# Fitting a helical minibinder to an anti-sigma factor antagonist

A protein surface that mixes grease with charge poses two chemical problems at once. Its nonpolar side chains need a partner shaped closely enough to displace water, while its charged groups need to stay solvated or find a counterion. The site considered here, on an anti-sigma factor antagonist from an Acidobacteriota bacterium, is such a surface. It is mostly helical, with valines, isoleucines, alanines and a glycine lying alongside several arginines.

Nothing described here was measured: the structures and the effects of every substitution are all predictions.

The target sequence: MTIRQDKHGRAIVLHLAGPLGVGRSVRHLRAAVGRALARGGRGLVLDLSGVGYLDAAGIGALISCHRRALRVSQRIVLTGLRRHVRDVLGVTRLAGQLGEAADEEQAVRVLDQYAARRDLPPHIATLSCA

The starting design, a 78-residue minibinder: SNYTPDEIEDFEALIEFIEMALEAMAEELREGRGRSSPLFRLAARLALQAFEVLERQAPGSEEVQEIVREAKRRFRAL

Folding the sequences together gives this model.
Amino acid sequence: MTIRQDKHGRAIVLHLAGPLGVGRSVRHLRAAVGRALARGGRGLVLDLSGVGYLDAAGIGALISCHRRALRVSQRIVLTGLRRHVRDVLGVTRLAGQLGEAADEEQAVRVLDQYAARRDLPPHIATLSCA
Amino acid sequence: SNYTPDEIEDFEALIEFIEMALEAMAEELREGRGRSSPLFRLAARLALQAFEVLERQAPGSEEVQEIVREAKRRFRAL
């Protein structure tokens, strides 16, 4: 598995290509996400359009990355989900915990929405959700 | 513990995933879709993979291995 880092506006985008599962792919993902989160900001986009295989080890890695992002007040948004990957994520309802977007541009907008709610005072955040 | 905080977090994530997979299997049965359901079969396959990962990666944690043994018992009951 290879990971290419890019930017879309102010968001970091990680483009994954190859299988995400047991072995080095999980370690590569964890390292790349760790570096992206350490740069700060609103979070990152994981583009999975090059990922045709996802197993339990890969799911565990995505859950771990999600938890790490939350600890630093960032979010991870997924895009480019192929059929197999979508089906696997559907088992866990993980898509409901992580963000999902149809494309990179929408993913950045979702990150901005999370950040806007995070930055509002609690009483104002409640009103804006109505 | 012989495990880093990151490794422990990964074990916890896989354990959480196993719980979700077992619940998905149980829900398919409650809804009457049976063991031939594609979702049931996919969840079962992923749960088996998760058991193997935890057994291989956390051999020195009796706590994790007991959780896996209990989850396997629940899996076999479905």

The starting model met the target with two helices. The first offered acidic side chains to the target's Arg30, Arg67, Arg68 and Arg71, and laid its own Ala13, Leu14 and Phe17 against the stretch around the target's Gly60. The second set a row of leucines near the target's Val88 and Val91. In each round, a script made one substitution in the parent sequence, meaning the best binder design up to that point, and the variant was compared with that parent.

## Round 1: Met20→Gln

Replacing Met20, in the binder's first helix, with glutamine was computed to be neutral. Methionine had rested against the target's Thr92. Glutamine kept that contact and added hydrogen bonds to Thr92 and the backbone of the target's Arg93. An amide gives up hydrogen bonds with water to make such bonds, which may explain the lack of net gain. The parent kept methionine.

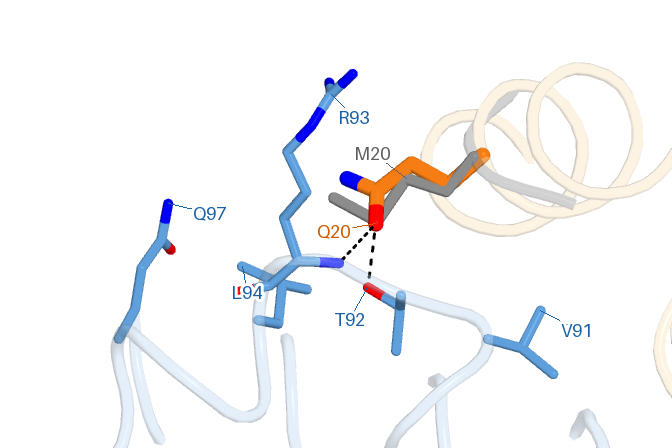
Met20→Gln near the target's Val91, Thr92 and Arg93, with the old side chain in gray, the new one in orange and target residues in blue. Each close-up shows one of several predicted models, with close polar atoms joined by dashes; the discussion ignores those that don't recur across predictions.

## Round 2: Leu46→Val

Leu46→Val, in the second helix, was computed to be strongly unfavorable and was discarded. Leucine had nestled among the target's Asp55, Ile59, Val88 and Val91, whereas the shorter valine only grazed Ala56, Val88 and Val91. Farther away, the binder's Asp6 and Glu9 lost their salt bridges to the target's Arg68. Valine probably left this largely hydrophobic patch underfilled.

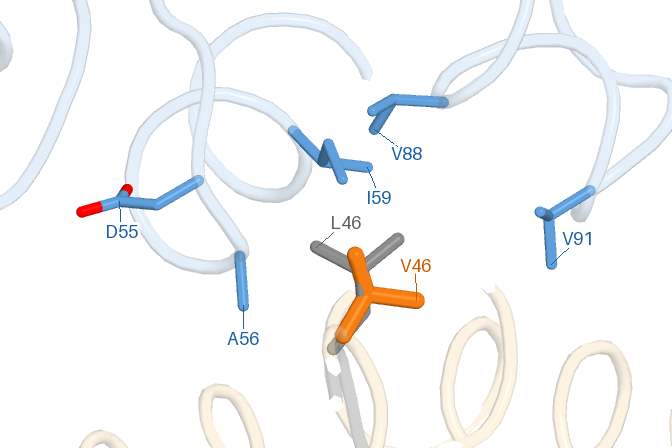
Leu46→Val with the target's Asp55, Ala56, Ile59, Val88 and Val91.

## Round 3: Leu46→Ile

Isoleucine at the same position was also computed to be strongly unfavorable, so leucine stayed. Ile46 reached the target's Ala56, Ile59 and Val88 but missed Asp55 and Val91, and the same Arg68 salt bridges disappeared. Because isoleucine and leucine are isomers, size alone cannot account for this. Both isoleucine and valine branch at the β-carbon, close to the backbone, which suggests that the site suits leucine's more distant fork.

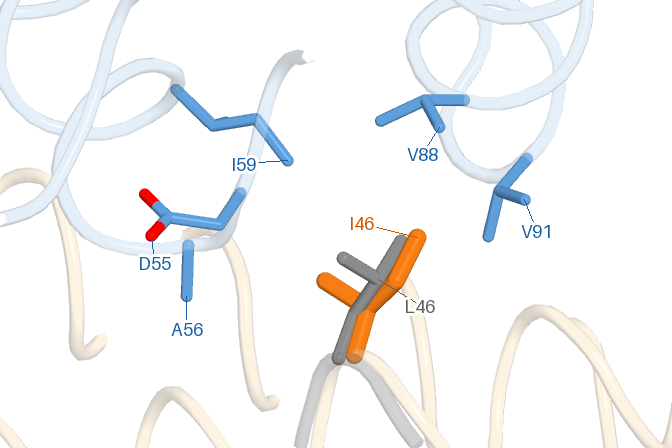
Leu46→Ile with the target's Asp55, Ala56, Ile59, Val88 and Val91.

## Round 4: Leu42→Phe

A strongly unfavorable result was computed for Leu42→Phe, one helical turn away, and it was not kept. The ring retained leucine's contacts with the target's Asp87, Val88 and Val91 and even extended to His84. However, the binder's Leu46 lost touch with the target's Asp55, and Asp6 and Glu9 again let go of the target's Arg68. The bulky ring may have made room for itself by shifting the binder.

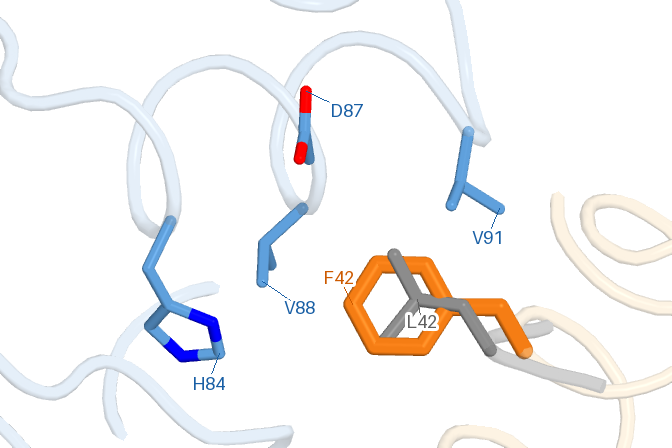
Leu42→Phe beside the target's His84, Asp87, Val88 and Val91.

## Round 5: Gln49→Trp

Putting tryptophan in place of Gln49, farther along the second helix, was computed to be unfavorable by a wide margin. Glutamine had formed a hydrogen bond to the backbone of the target's Ala56. Tryptophan gave that up and lay against the target's Asp55, which the binder's Leu46 no longer reached. A large ring beside a carboxylate seems a poor exchange for a well-placed amide. Gln49 remained.

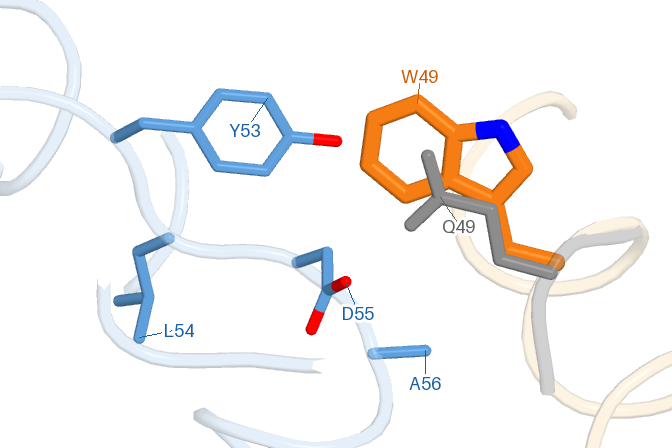
Gln49→Trp near the target's Tyr53, Leu54, Asp55 and Ala56.

## Round 6: Glu27→Gln

Glu27→Gln, which removed a negative charge from the first helix, made no appreciable computed difference and was set aside. Neither side chain engaged the target consistently. The salt bridge from the binder's Asp6 to the target's Arg68 vanished here too, so losing that bridge is unlikely, by itself, to explain the earlier penalties.

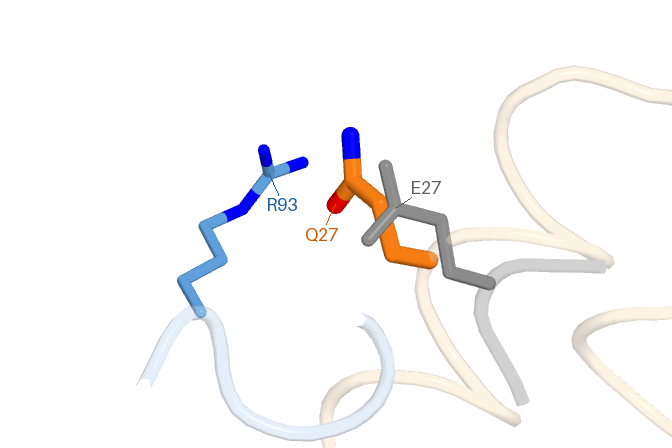
Glu27→Gln, shown with the target's Arg93.

## Round 7: Val53→Ile

Lengthening Val53 to isoleucine, in the second helix, was computed to be favorable. Valine had only brushed the target's Val22 and Ala57, while isoleucine settled against both and against Ala56. The extra carbon plausibly closed a small nonpolar gap. Other contacts shifted as well: the binder's Glu12 gained a salt bridge to the target's Arg67, while Leu14 drew away from the target's Gly60 and Leu46 from its Val91. Ile53 became part of the parent sequence.

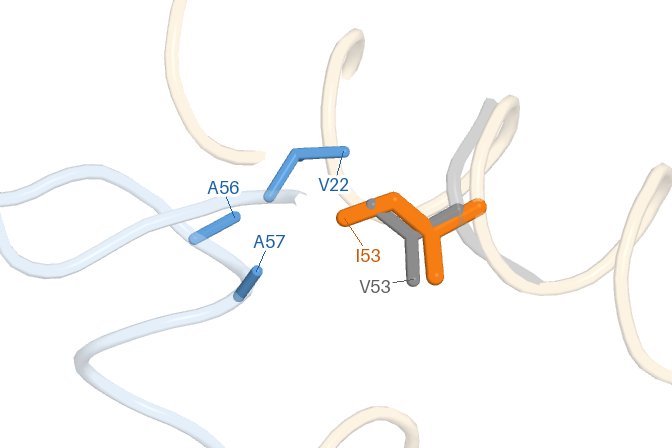
Val53→Ile facing the target's Val22, Ala56 and Ala57.

## Round 8: Asp10→Tyr

In the first helix, Asp10→Tyr was computed to be favorable. Aspartate had made a salt bridge to the target's Arg30 and a hydrogen bond to its Ser64. Tyrosine instead spread over the target's Val26, Arg30, Gly60 and Ala61 and formed a hydrogen bond to the backbone of Ala57.

Glycine and alanine leave a shallow space on a helix face, and a flat ring with a polar tip is probably well suited to covering it. The target's Arg30 also found new partners, a salt bridge with the binder's Glu9 and a backbone hydrogen bond with Asp6, and the binder's Leu14 returned to the target's Gly60. The parent now carried both Tyr10 and Ile53.

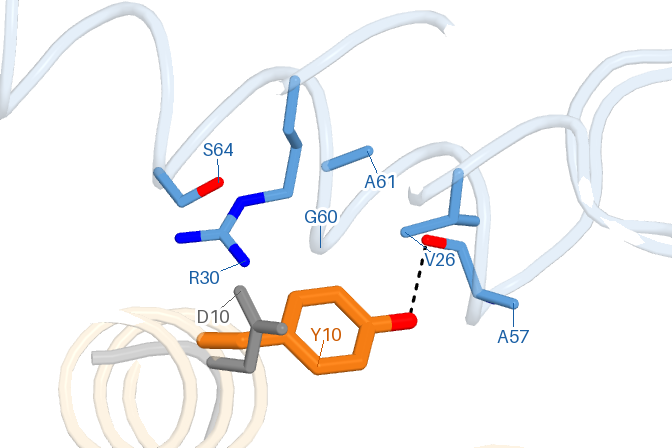
Asp10→Tyr among the target's Val26, Arg30, Ala57, Gly60, Ala61 and Ser64.

## Round 9: Met20→Gln

On this updated parent, Met20→Gln was once more computed to be neutral. Glutamine again made hydrogen bonds to the target's Thr92 and the Arg93 backbone, and this time leaned against Arg93 as well as Thr92. The additional contacts brought no clear advantage, and methionine was retained.

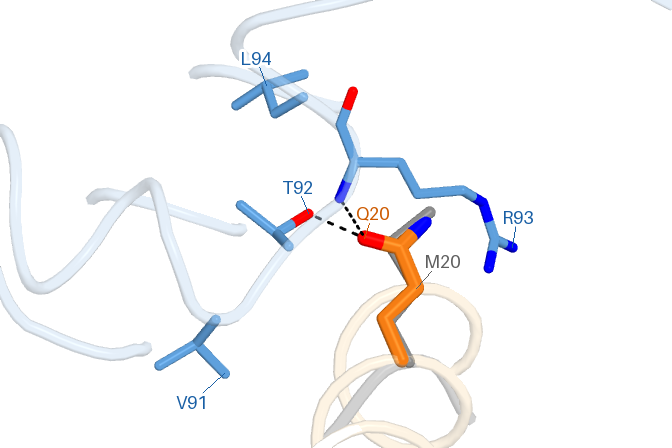
Met20→Gln with the target's Val91, Thr92, Arg93 and Leu94.

## Round 10: Leu42→Ile

The computed effect of Leu42→Ile was negligible, and the parent was unchanged. Isoleucine held on to the target's Val91 but gave up Asp87 and Val88. Those contacts therefore appear dispensable. Taken with the phenylalanine result, this suggests that position 42 tolerates a reshaped aliphatic side chain more readily than added bulk.

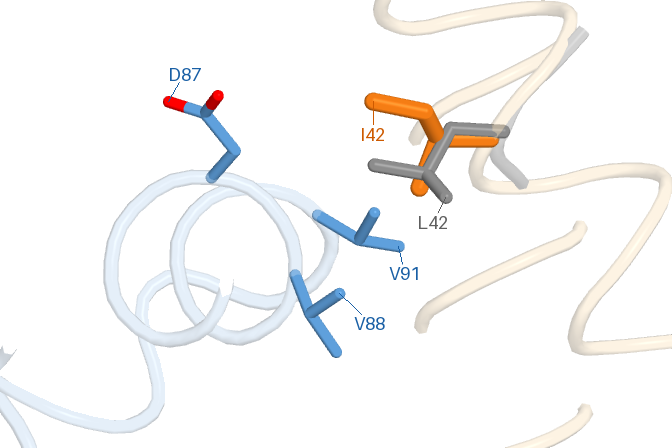
Leu42→Ile beside the target's Asp87, Val88 and Val91.

## Round 11: Glu12→Met

Exchanging Glu12 in the first helix for methionine was computed to be neither favorable nor unfavorable. The salt bridge to the target's Arg67 gave way to a glancing contact, and the binder's Phe17 slipped off the target's Val91. Ion pairs open to water often contribute little, and the binder's Glu16 was still available to Arg67. Glutamate stayed.

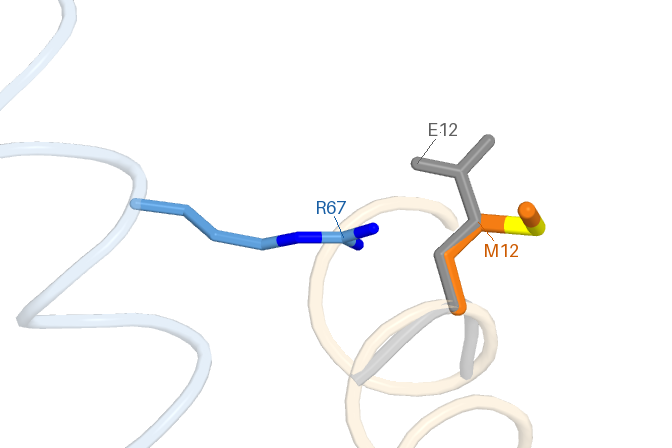
Glu12→Met next to the target's Arg67.

## Round 12: Leu46→Ile

Retried alongside Tyr10 and Ile53, Leu46→Ile was computed to be unfavorable, though less severely than before, and was dropped. Leucine's contacts with the target's Asp55, Ile59 and Val91 became contacts with Ala56, Ile59 and Val88. No salt bridges were lost this time, which strengthens the inference that the local fit of the side chain matters.

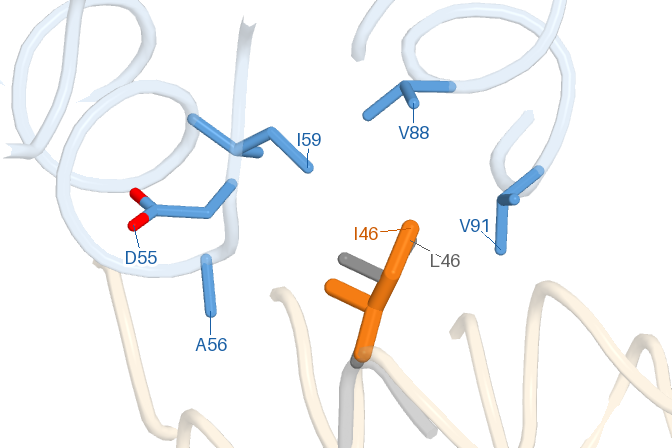
Leu46→Ile in the updated parent, with the target's Asp55, Ala56, Ile59, Val88 and Val91.

## Round 13: Tyr10→Arg

Tyr10→Arg was computed to be unfavorable. Of tyrosine's partners on the target, arginine kept only Arg30, abandoning Val26, Gly60, Ala61 and the hydrogen bond to Ala57. The binder's Asp6 gained a salt bridge to Arg30, but Leu14 again left the target's Gly60. The likely costs were uncovering the shallow patch and bringing like charges together. Tyrosine kept its place.

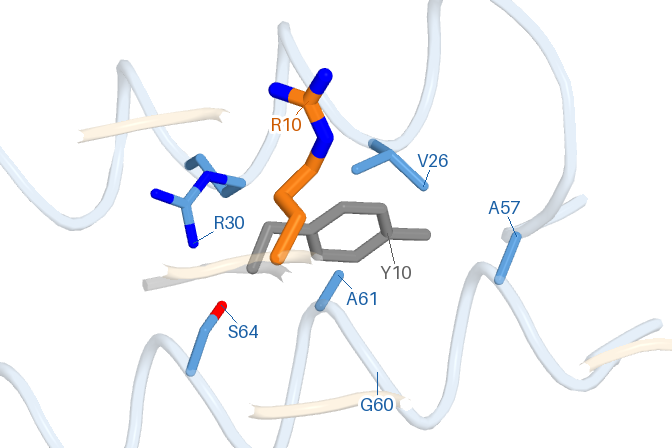
Tyr10→Arg among the target's Val26, Arg30, Ala57, Gly60, Ala61 and Ser64.

## Round 14: Glu16→Lys

Reversing a charge in the first helix with Glu16→Lys left the computed outcome essentially unchanged. Glutamate's salt bridge to the target's Arg67 was replaced by a faint contact. A flexible lysine can probably turn toward solvent, and the binder's Glu12 still paired with Arg67, so the two glutamates may cover for each other. The substitution was not adopted.

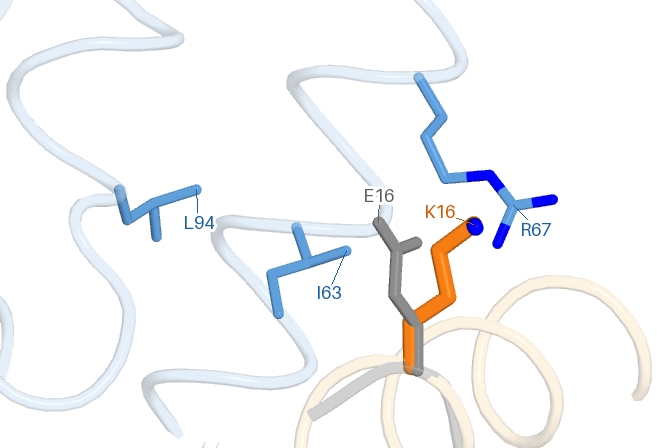
Glu16→Lys near the target's Ile63, Arg67 and Leu94.

## Round 15: Ala24→Ile

Ala24→Ile, also in the first helix, came out as neutral in the computation. Isoleucine turned a marginal contact with the target's Val91 into a firm one, while the binder's Leu42 lost contact with the target's Asp87. Several binder side chains already surrounded Val91, so there was perhaps little left to bury. The parent kept alanine.

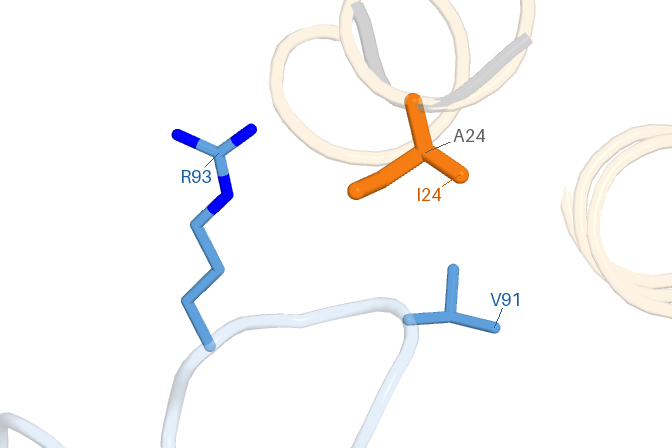
Ala24→Ile with the target's Val91 and Arg93.

## Round 16: Ala43→Asp

Introducing aspartate at Ala43, in the second helix, was computed to be unfavorable and was not carried forward. Both side chains touched the target's Val91, but with aspartate present the binder's Phe17 lost Val91 and Leu42 lost the target's Asp87. A carboxylate pressed against a valine sheds water without gaining a polar partner, which probably accounts for the penalty.

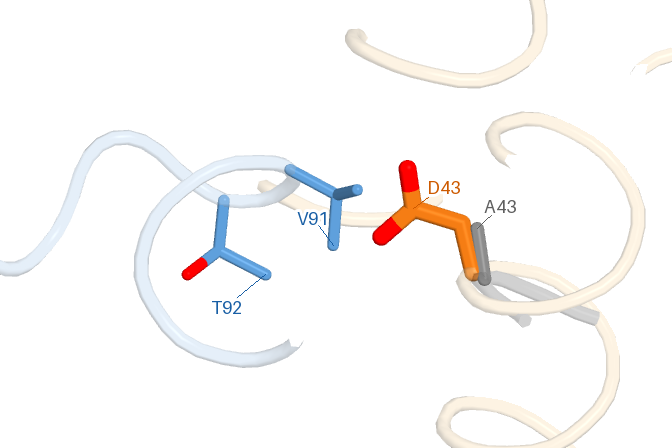
Ala43→Asp beside the target's Val91 and Thr92.

## The resulting design

The best design overall: SNYTPDEIEYFEALIEFIEMALEAMAEELREGRGRSSPLFRLAARLALQAFEILERQAPGSEEVQEIVREAKRRFRAL

It differed from the start by Val53→Ile and Asp10→Tyr. Together they were computed to be strongly favorable, and the interface was predicted with confidence.

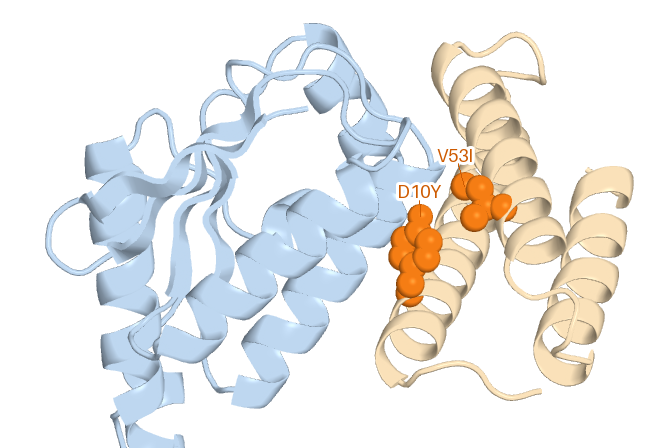
The final complex, with the target in pale blue, the binder in pale orange and the substituted side chains, Tyr10 and Ile53, as orange spheres.

## What this target wants from a binder

The predictions favor close, shape-matched coverage of the target's nonpolar surface. At binder position 10, that means tyrosine, with its ring over the target's Val26, Gly60 and Ala61 and a hydrogen bond to the Ala57 backbone. At position 53, they favor isoleucine against the target's Ala56 and Ala57. Position 46 did best with leucine beside the target's Ile59 and Val91, and position 49 with glutamine bonded to the Ala56 backbone. Around the target's Val91, the predictions favor leucine or isoleucine at binder position 42 and a small nonpolar residue at 43. The binder's Ala13, Leu14, Phe17 and Leu39 also lined the interface but were never varied.

The changes to avoid, on these predictions, are β-branching at 46, large aromatic rings at 42 or 49, aspartate at 43, and a charged residue in place of Tyr10. Positions 12, 16, 20, 24 and 27 each tolerated the substitution tried. An acidic first helix complemented the target's arginines, but the salt bridges from positions 12 and 16 were individually expendable, and extra contacts at 20 and 24 brought no predicted gain.